Designing a minibinder against a predicted thioesterase

Our target is a predicted thioesterase from Eubacteriales.

Target sequence: MKYQVFKREINYYETDKMQVVHHSNYIRYLEECRMDFMRQIGFDYAKMEQSGIMVPVLSVSCNYKNPARFGETICIVPKVERMHGVKYEMSYRIYSEDFSVLHNEAASSHCFVDLDFKPIRLKKEYPELYNRMTELVGVELYDVSSGV

Starting binder: GYKKSEFDISEAFVAILEKAGLDKKVAKAFQEFLEGDVDDEDKIYNVFEALKKQAKKKPNAEKILNFLKEYAKLSNDGNLEAAQKLLEEYQKQ

Predicted starting complex, target first:
Amino acid sequence: MKYQVFKREINYYETDKMQVVHHSNYIRYLEECRMDFMRQIGFDYAKMEQSGIMVPVLSVSCNYKNPARFGETICIVPKVERMHGVKYEMSYRIYSEDFSVLHNEAASSHCFVDLDFKPIRLKKEYPELYNRMTELVGVELYDVSSGV
Amino acid sequence: GYKKSEFDISEAFVAILEKAGLDKKVAKAFQEFLEGDVDDEDKIYNVFEALKKQAKKKPNAEKILNFLKEYAKLSNDGNLEAAQKLLEEYQKQ
């Protein structure tokens, strides 16, 4: 798999009077990255929902390092940390565009349910999704030392 | 820099379920799923089945089941802010 690092520009409305990103926006940046990651691995959220799979968020935590500001572009690198069939966990690192500054380290957890909030036995019912996620556990999707 | 839990549904979900009168054993099992490292698919499935079966026996079963489905849909659509507001609304009832 050749992963394309998720990039996005910080918009004015996402910042305070000092042009610093409001904390709540980081959660949305993680969502954007996660949805893009799932699309890149072949399991776009819209297509999954059409197949009867939803992936609600159970938790999000952030470790705020250096603030990002209006006009900057950030890069977000995700990693699948654990996969337990119904539940999985991700981590994220948010960098400046040139990767010289670490803005944020984050984690989230999720579960797979059908449209009636019934847990999906993913290995049995959706083996391709299960295998793809399992293959990616612990995989570093971007090597900062070699990315230049 | 500082660390912060920005979102965690476990306390809110459990509180809502307990207010609805679900058996404390079922509520605790669901809390353990939300907060813990549960790797037994059959146990997870049985917890969800017990939750839904018991909820159907309650006077406000439709409200409980609708809450679960609404949360999942909002969260899945990437509308986590709306999902968080939904939790707050149900906790106040």
């Amino acid at each position: 798999m050749k992963y394309q690092v998720f990039k996005r520009e910080i918009n004015y409305y996402e910042t305070d009077k000092m042009q610093v990103v409001h904390h709540s926006n980081y959660i949305r940046y993680l969502e954007e990255c996660r949805m893009d990651f799932m699309r890149q691995i072949g399991f776009d959220y819209a297509k999954m929902e059409q197949s009867g799979i939803m992936v609600p968020v159970l938790s999000v935590s952030c470790n705020y390092k250096n603030p990002a500001r209006f006009g900057e572009t950030i890069c977000i690198v995700p990693k699948v940390e654990r996969m337990h069939g119904v539940k999985y966990e991700m981590s994220y690192r948010i960098y400046s565009e040139d990767f010289s500054v670490l803005h944020n380290e984050a984690a989230s957890s999720h579960c797979f349910v059908d449209l009636d909030f019934k847990p999906i036995r993913l290995k049995k019912e959706y083996p391709e999704l299960y295998n793809r996620m399992t293959e990616l556990v612990g995989v570093e999707l971007y090597d900062v030392s070699s990315g230049v | 820099g500082y660390k912060k839990s920005e979102f965690d549904i476990s306390e809110a979900f459990v509180a809502i379920l307990e207010k609805a009168g679900l058996d404390k054993k079922v509520a605790k099992a669901f809390q353990e799923f939300l907060e813990g490292d549960v790797d037994d698919e059959d146990k997870i499935y049985n917890v969800f089945e017990a939750l839904k079966k018991q909820a159907k026996k309650k006077p406000n079963a439709e409200k409980i089941l609708n809450f679960l489905k609404e949360y999942a849909k909002l969260s899945n659509d990437g509308n986590l802010e709306a999902a968080q507001k939904l939790l707050e609304e149900y906790q106040k009832q």

All the structures and binding effects here come from computation, and none has been measured.

We begin with Phe7→Leu, Tyr45→Val and Lys52→Glu in the binder, which leave predicted binding essentially unchanged. Leu7, on the binder's strand, keeps the backbone pairing with target Val60 but loses touch with Leu58. In helix 3, Val45 sits against target Pro119 and Arg121, while Glu52 trades a hydrogen bond to the target's Asp116 backbone for a salt bridge with its Lys118. The starting design remains the incumbent.

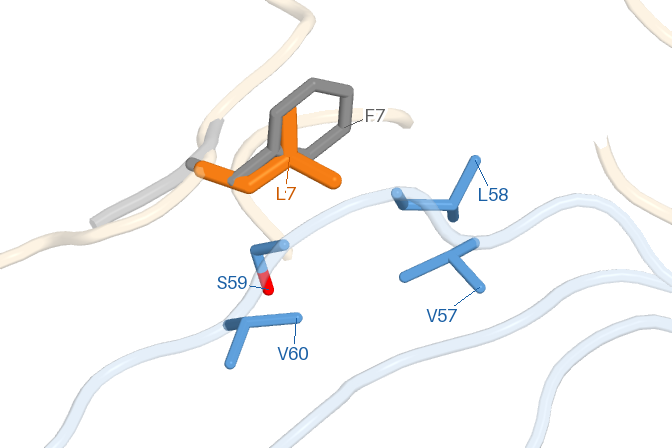
Phe7→Leu beside target Val57, Leu58 and Val60, with the old side chain gray, the new one orange and target residues blue. Here and below, any dashes link polar atoms that lie close in one sampled model; the text goes by what most predictions agree on, which may be fewer bonds.

The next variant, with Glu18→Leu, Asn46→Ala and Asn76→Ser, outperforms the incumbent in silico. Positions 18 and 46 make no lasting target contact before or after. In helix 4, Ser76 gives up contact with the target's Tyr45, nestles against its Met54 and Val55, and preserves the hydrogen bond to the Val55 backbone. A smaller polar side chain may let this helix sit closer, though no substitution is tested alone. All three carry forward.

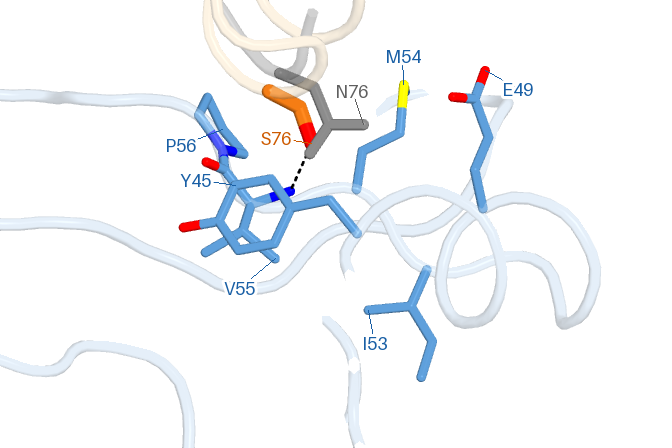
Asn76→Ser with target Tyr45, Met54 and Val55.

With Glu6→Val and Phe30→Tyr, predicted affinity falls. Glu6 lay against target Ile27, Cys62 and Tyr64 and hydrogen-bonded to Tyr64, whereas valine only grazes the target, and the strand's backbone pairing shifts. In helix 2, Tyr30 largely loses the contact phenylalanine made with target Phe117, perhaps because a hydroxyl fits poorly there. Either change could be responsible.

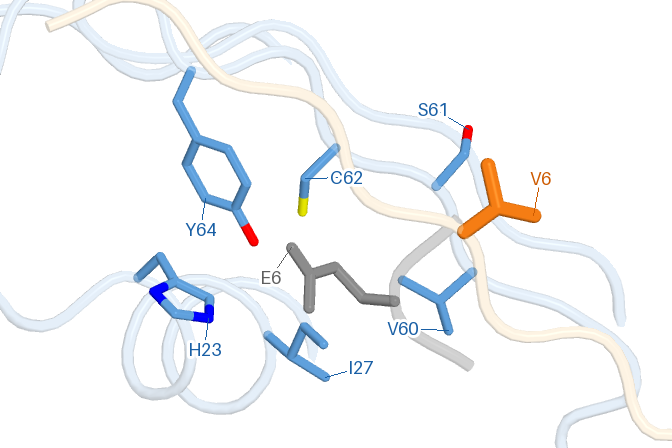
Glu6→Val with target Ile27, Val60, Cys62 and Tyr64.

Tyr45→Arg together with Tyr71→His is predicted to be harmless. Arg45 brings positive charge near target Lys118 and Arg121, but keeps contact with Pro119 and hydrogen-bonds to its backbone, which may compensate. His71, in helix 4, loses tyrosine's contact with target Pro56 and its hydrogen bond to the Val57 backbone. The incumbent stays.

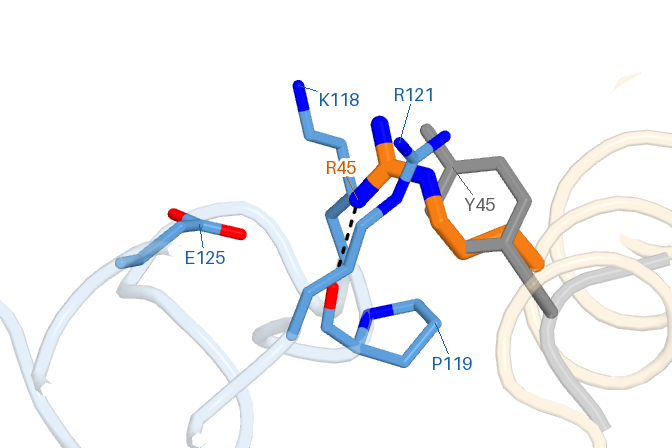
Tyr45→Arg with target Lys118, Pro119 and Arg121.

Asp8→Glu with Tyr45→Phe makes little difference to predicted binding, and neither is kept. On the strand, Glu8 no longer touches target Ser59. Phe45 lacks the hydroxyl to bond with target Lys118, but rests on Pro119, Ile120 and Arg121. That hydrogen bond appears dispensable.

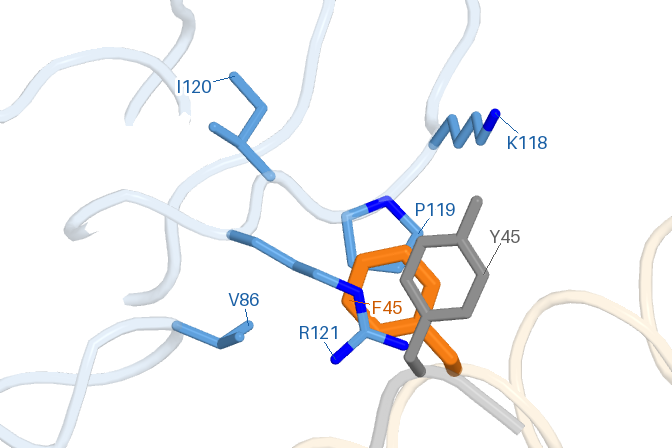
Tyr45→Phe with target Lys118, Pro119, Ile120 and Arg121.

Now take Ser5→Gly, Glu6→Asn and Leu68→Met: the variant performs about like the incumbent in silico and does not replace it. Position 5 only skims the target either way, and Met68, in helix 4, preserves leucine's contact with target Phe117. Asn6 gives up glutamate's contacts and lies against target Ser61 instead. So losing those contacts need not be costly, and may not explain the earlier valine result.

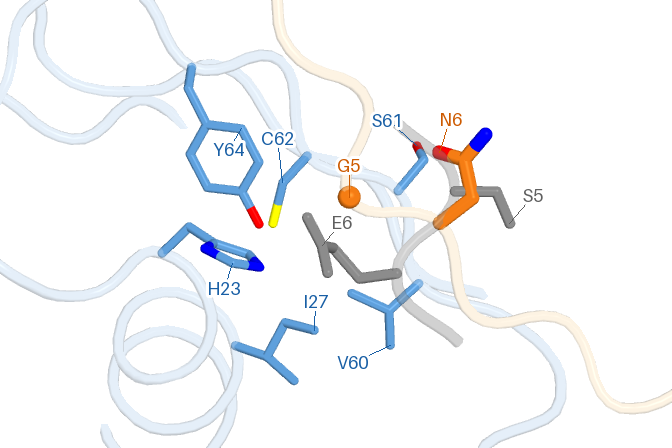
Glu6→Asn and Ser5→Gly with target Ile27, Ser61, Cys62 and Tyr64.

Phe30→Glu, Lys52→Asn and Leu68→Ala give a far poorer predicted binder. The model cannot place it on the target with confidence, so we have no new contacts to read. In the incumbent, Phe30 and Leu68 both press on target Phe117, and Lys52 bonds to the neighboring Asp116 backbone. Putting a charge and a methyl group in place of those hydrophobic side chains plausibly dismantles this patch, and may disturb the binder's fold too.

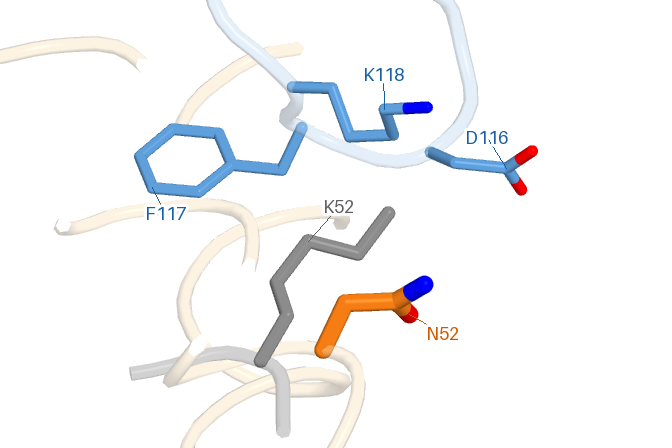
Lys52→Asn with target Asp116, Phe117 and Lys118.

When Ser5→Gly is paired with Tyr45→Val, predicted affinity rises. Gly5 now pairs with the backbone of target Cys62, taking over from binder Lys4, and binder Lys3 pairs with target Tyr64. Val45 drops the hydrogen bond to target Lys118 but stays against Pro119 and Arg121. The rearranged strand may be what helps, yet each substitution has already appeared in a neutral variant, so context seems to matter. This becomes the incumbent.

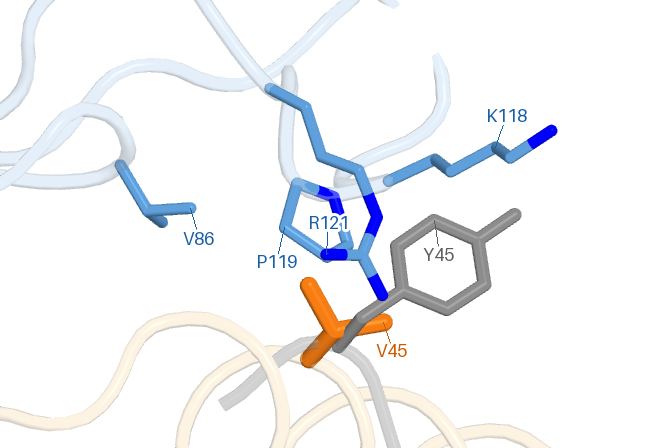
Tyr45→Val with target Lys118, Pro119 and Arg121.

The combination of Ile9→Ala, Asp39→Glu and Lys92→Asn underperforms in silico. Ala9, in helix 1, still touches target Leu58 and pairs with its backbone, but offers less hydrophobic surface. In the binder's loop, Asp39 formed salt bridges with target Arg82 and Lys87, and the longer glutamate keeps only the link to Arg82. Position 92 stays clear of the target. The loss could come from packing, charge pairing or both.

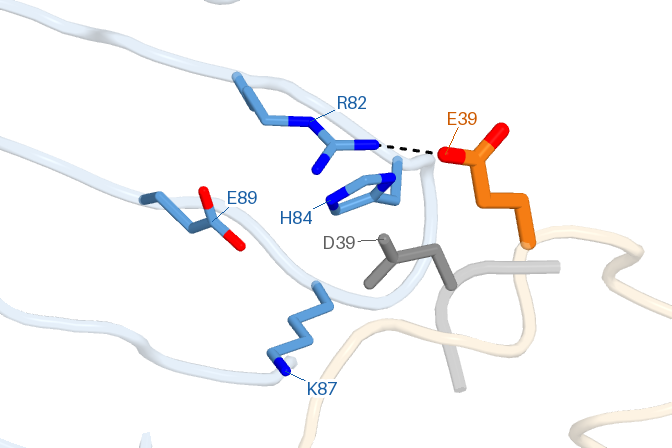
Asp39→Glu with target Arg82, His84 and Lys87.

Ile9→Ala with Glu35→Ala and Leu65→Tyr is predicted to be very harmful. This time Ala9 has a backbone hydrogen bond to target Leu58 but no packing against it, and binder Lys3 parts from target Tyr64. Ala35 merely brushes target Lys87, and position 65 makes no stable target contact. Alanine at position 9 is again a suspect, but the contacts alone hardly explain so large a drop.

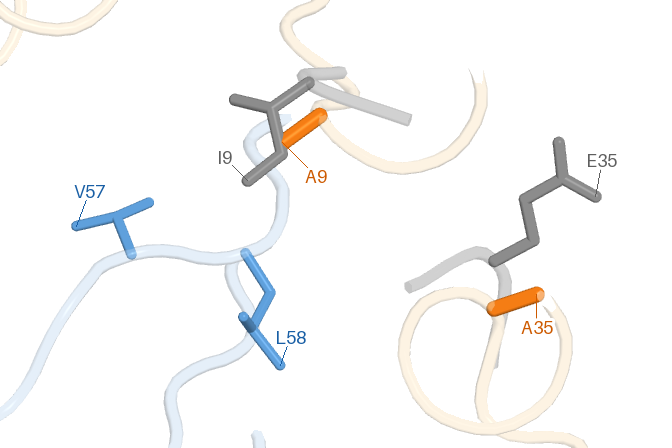
Ile9→Ala and Glu35→Ala with target Val57 and Leu58.

Adding hydroxyls through Phe7→Tyr and Phe33→Tyr reduces predicted binding. Tyr7 stays paired with target Val60 and adds contact with Val57. In helix 2, Phe33 lay against target Leu58 and Cys111, while Tyr33 leaves Cys111 for Lys87. These largely nonpolar surroundings may offer little in return for burying a hydroxyl.

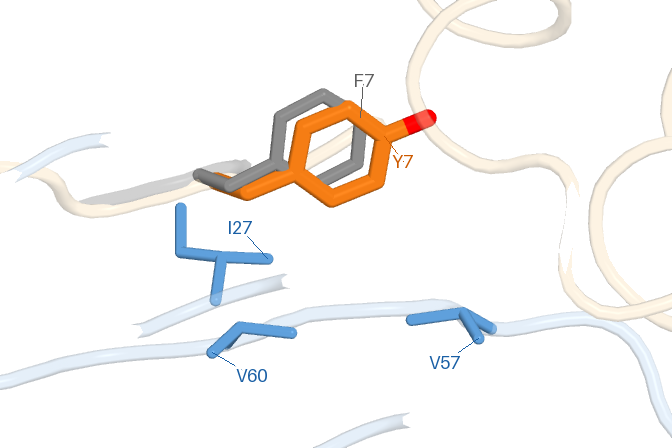
Phe7→Tyr with target Ile27, Val57 and Val60.

A variant carrying Gly36→Tyr and Tyr71→Phe is a poorer predicted binder. Tyr36 gains a hydrogen bond from its backbone to target Lys87, but binder Asp39 loses its salt bridge to that lysine. Phe71 has no hydroxyl for the target's Val57 backbone. Since the histidine variant lost that bond without an overall penalty, replacing the flexible loop glycine may be the larger problem.

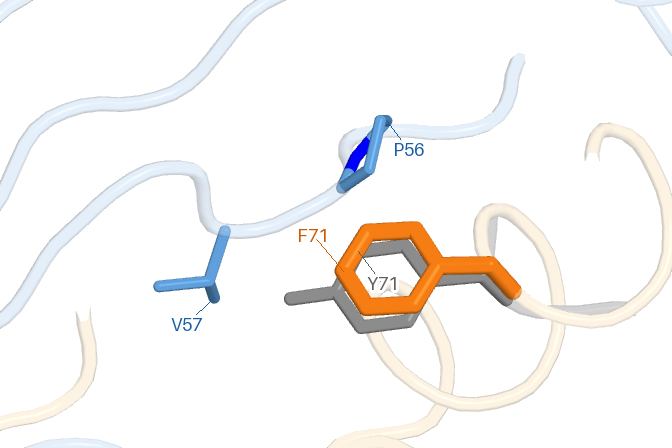
Tyr71→Phe with target Pro56 and Val57.

Predicted affinity also falls with Asp8→His, Glu35→Ala and Leu68→Met. Positions 8 and 35 have little or no target contact before or after, and Met68 still meets target Phe117. The losses lie elsewhere: binder Phe30 leaves target Phe117, binder Phe33 leaves Cys111, and the bridge from binder Asp39 to target Lys87 breaks. The effect may be indirect, and the contacts identify no single cause.

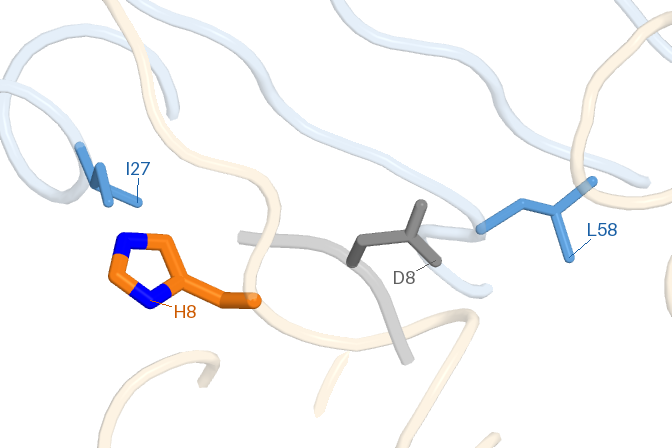
Asp8→His with target Ile27 and Leu58.

Next come Lys4→Val and Glu41→Leu, which underperform in silico. Where lysine was only loosely engaged, Val4 rests on target His23 and Tyr64 and pairs with Cys62, but binder Lys3 loses its pairing with Tyr64. In helix 3, Leu41 still contacts target Val86 and Arg121, though it cannot form glutamate's salt bridge to the arginine. The added hydrophobic contact apparently does not make up for these losses.

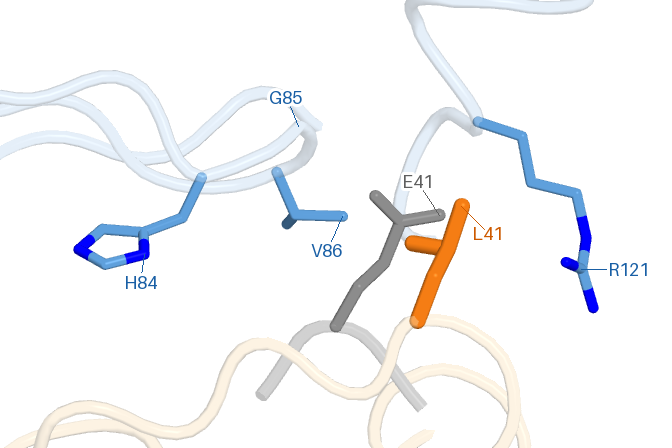
Glu41→Leu with target Val86 and Arg121.

With Asp42→Ser and Ala72→Val, predicted binding is reduced. Ser42, in helix 3, forfeits aspartate's salt bridge to target Arg121. In helix 4, Val72 keeps alanine's contacts with target Met54, Pro56 and Phe117 and reaches Val113, while the binder's strand loses some backbone pairing. The missing charge may be responsible, or valine may crowd a site that alanine already fills.

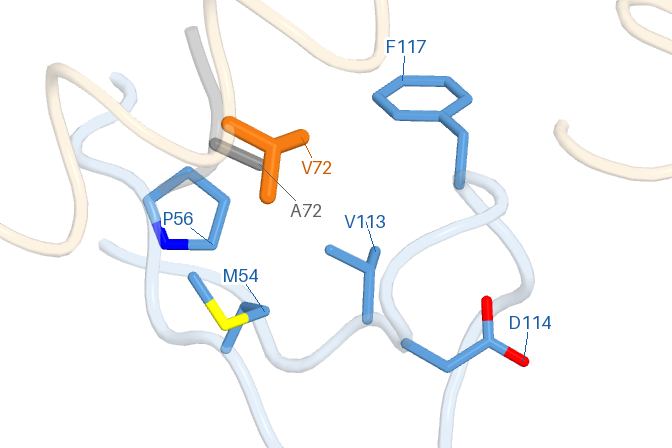
Ala72→Val with target Met54, Pro56, Val113 and Phe117.

The best design overall therefore carries Ser5→Gly, Glu18→Leu, Tyr45→Val, Asn46→Ala and Asn76→Ser. It outperforms the starting binder in silico, and its interface is predicted with confidence.

Final binder: GYKKGEFDISEAFVAILLKAGLDKKVAKAFQEFLEGDVDDEDKIVAVFEALKKQAKKKPNAEKILNFLKEYAKLSSDGNLEAAQKLLEEYQKQ

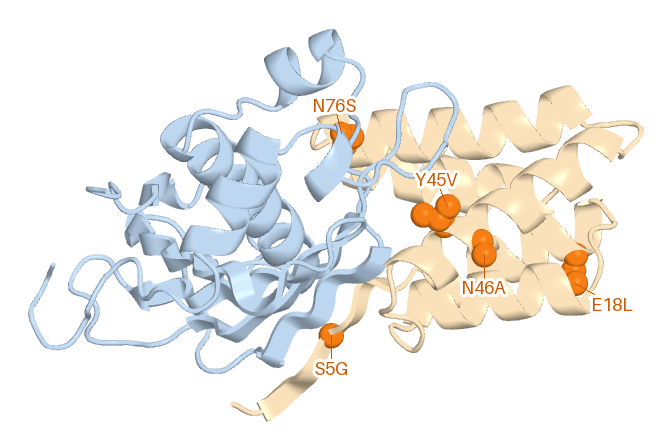
The final complex, with the target pale blue, the binder pale orange and side chains that differ from the start as orange spheres.

So what does this target want? Because substitutions came in groups, the lessons for individual positions are inferences. The predictions favor a binder strand whose backbone pairs with target Val60, Cys62 and Tyr64, here through Phe7, Gly5, Lys3 and Tyr2. They favor hydrophobic side chains at binder positions 9 and 33 against target Leu58, and at 30, 48 and 68 around target Phe117. Helix 4 does well with small residues, Ala72, Ser75 and Ser76, along target Met54 to Val57, the serines bonding to its backbone.

The predictions also favor acidic side chains facing the target's positive charges: binder Asp39 toward Arg82 and Lys87, and binder Glu41 and Asp42 toward Arg121. Binder position 45 accepts varied side chains that reach target Pro119 and Arg121, with valine in the best design. What they suggest avoiding is shrinking binder Ile9, stripping the hydrophobic cover from target Phe117, adding hydroxyls to the binder's interface phenylalanines, and neutralizing the acids that face target Arg121.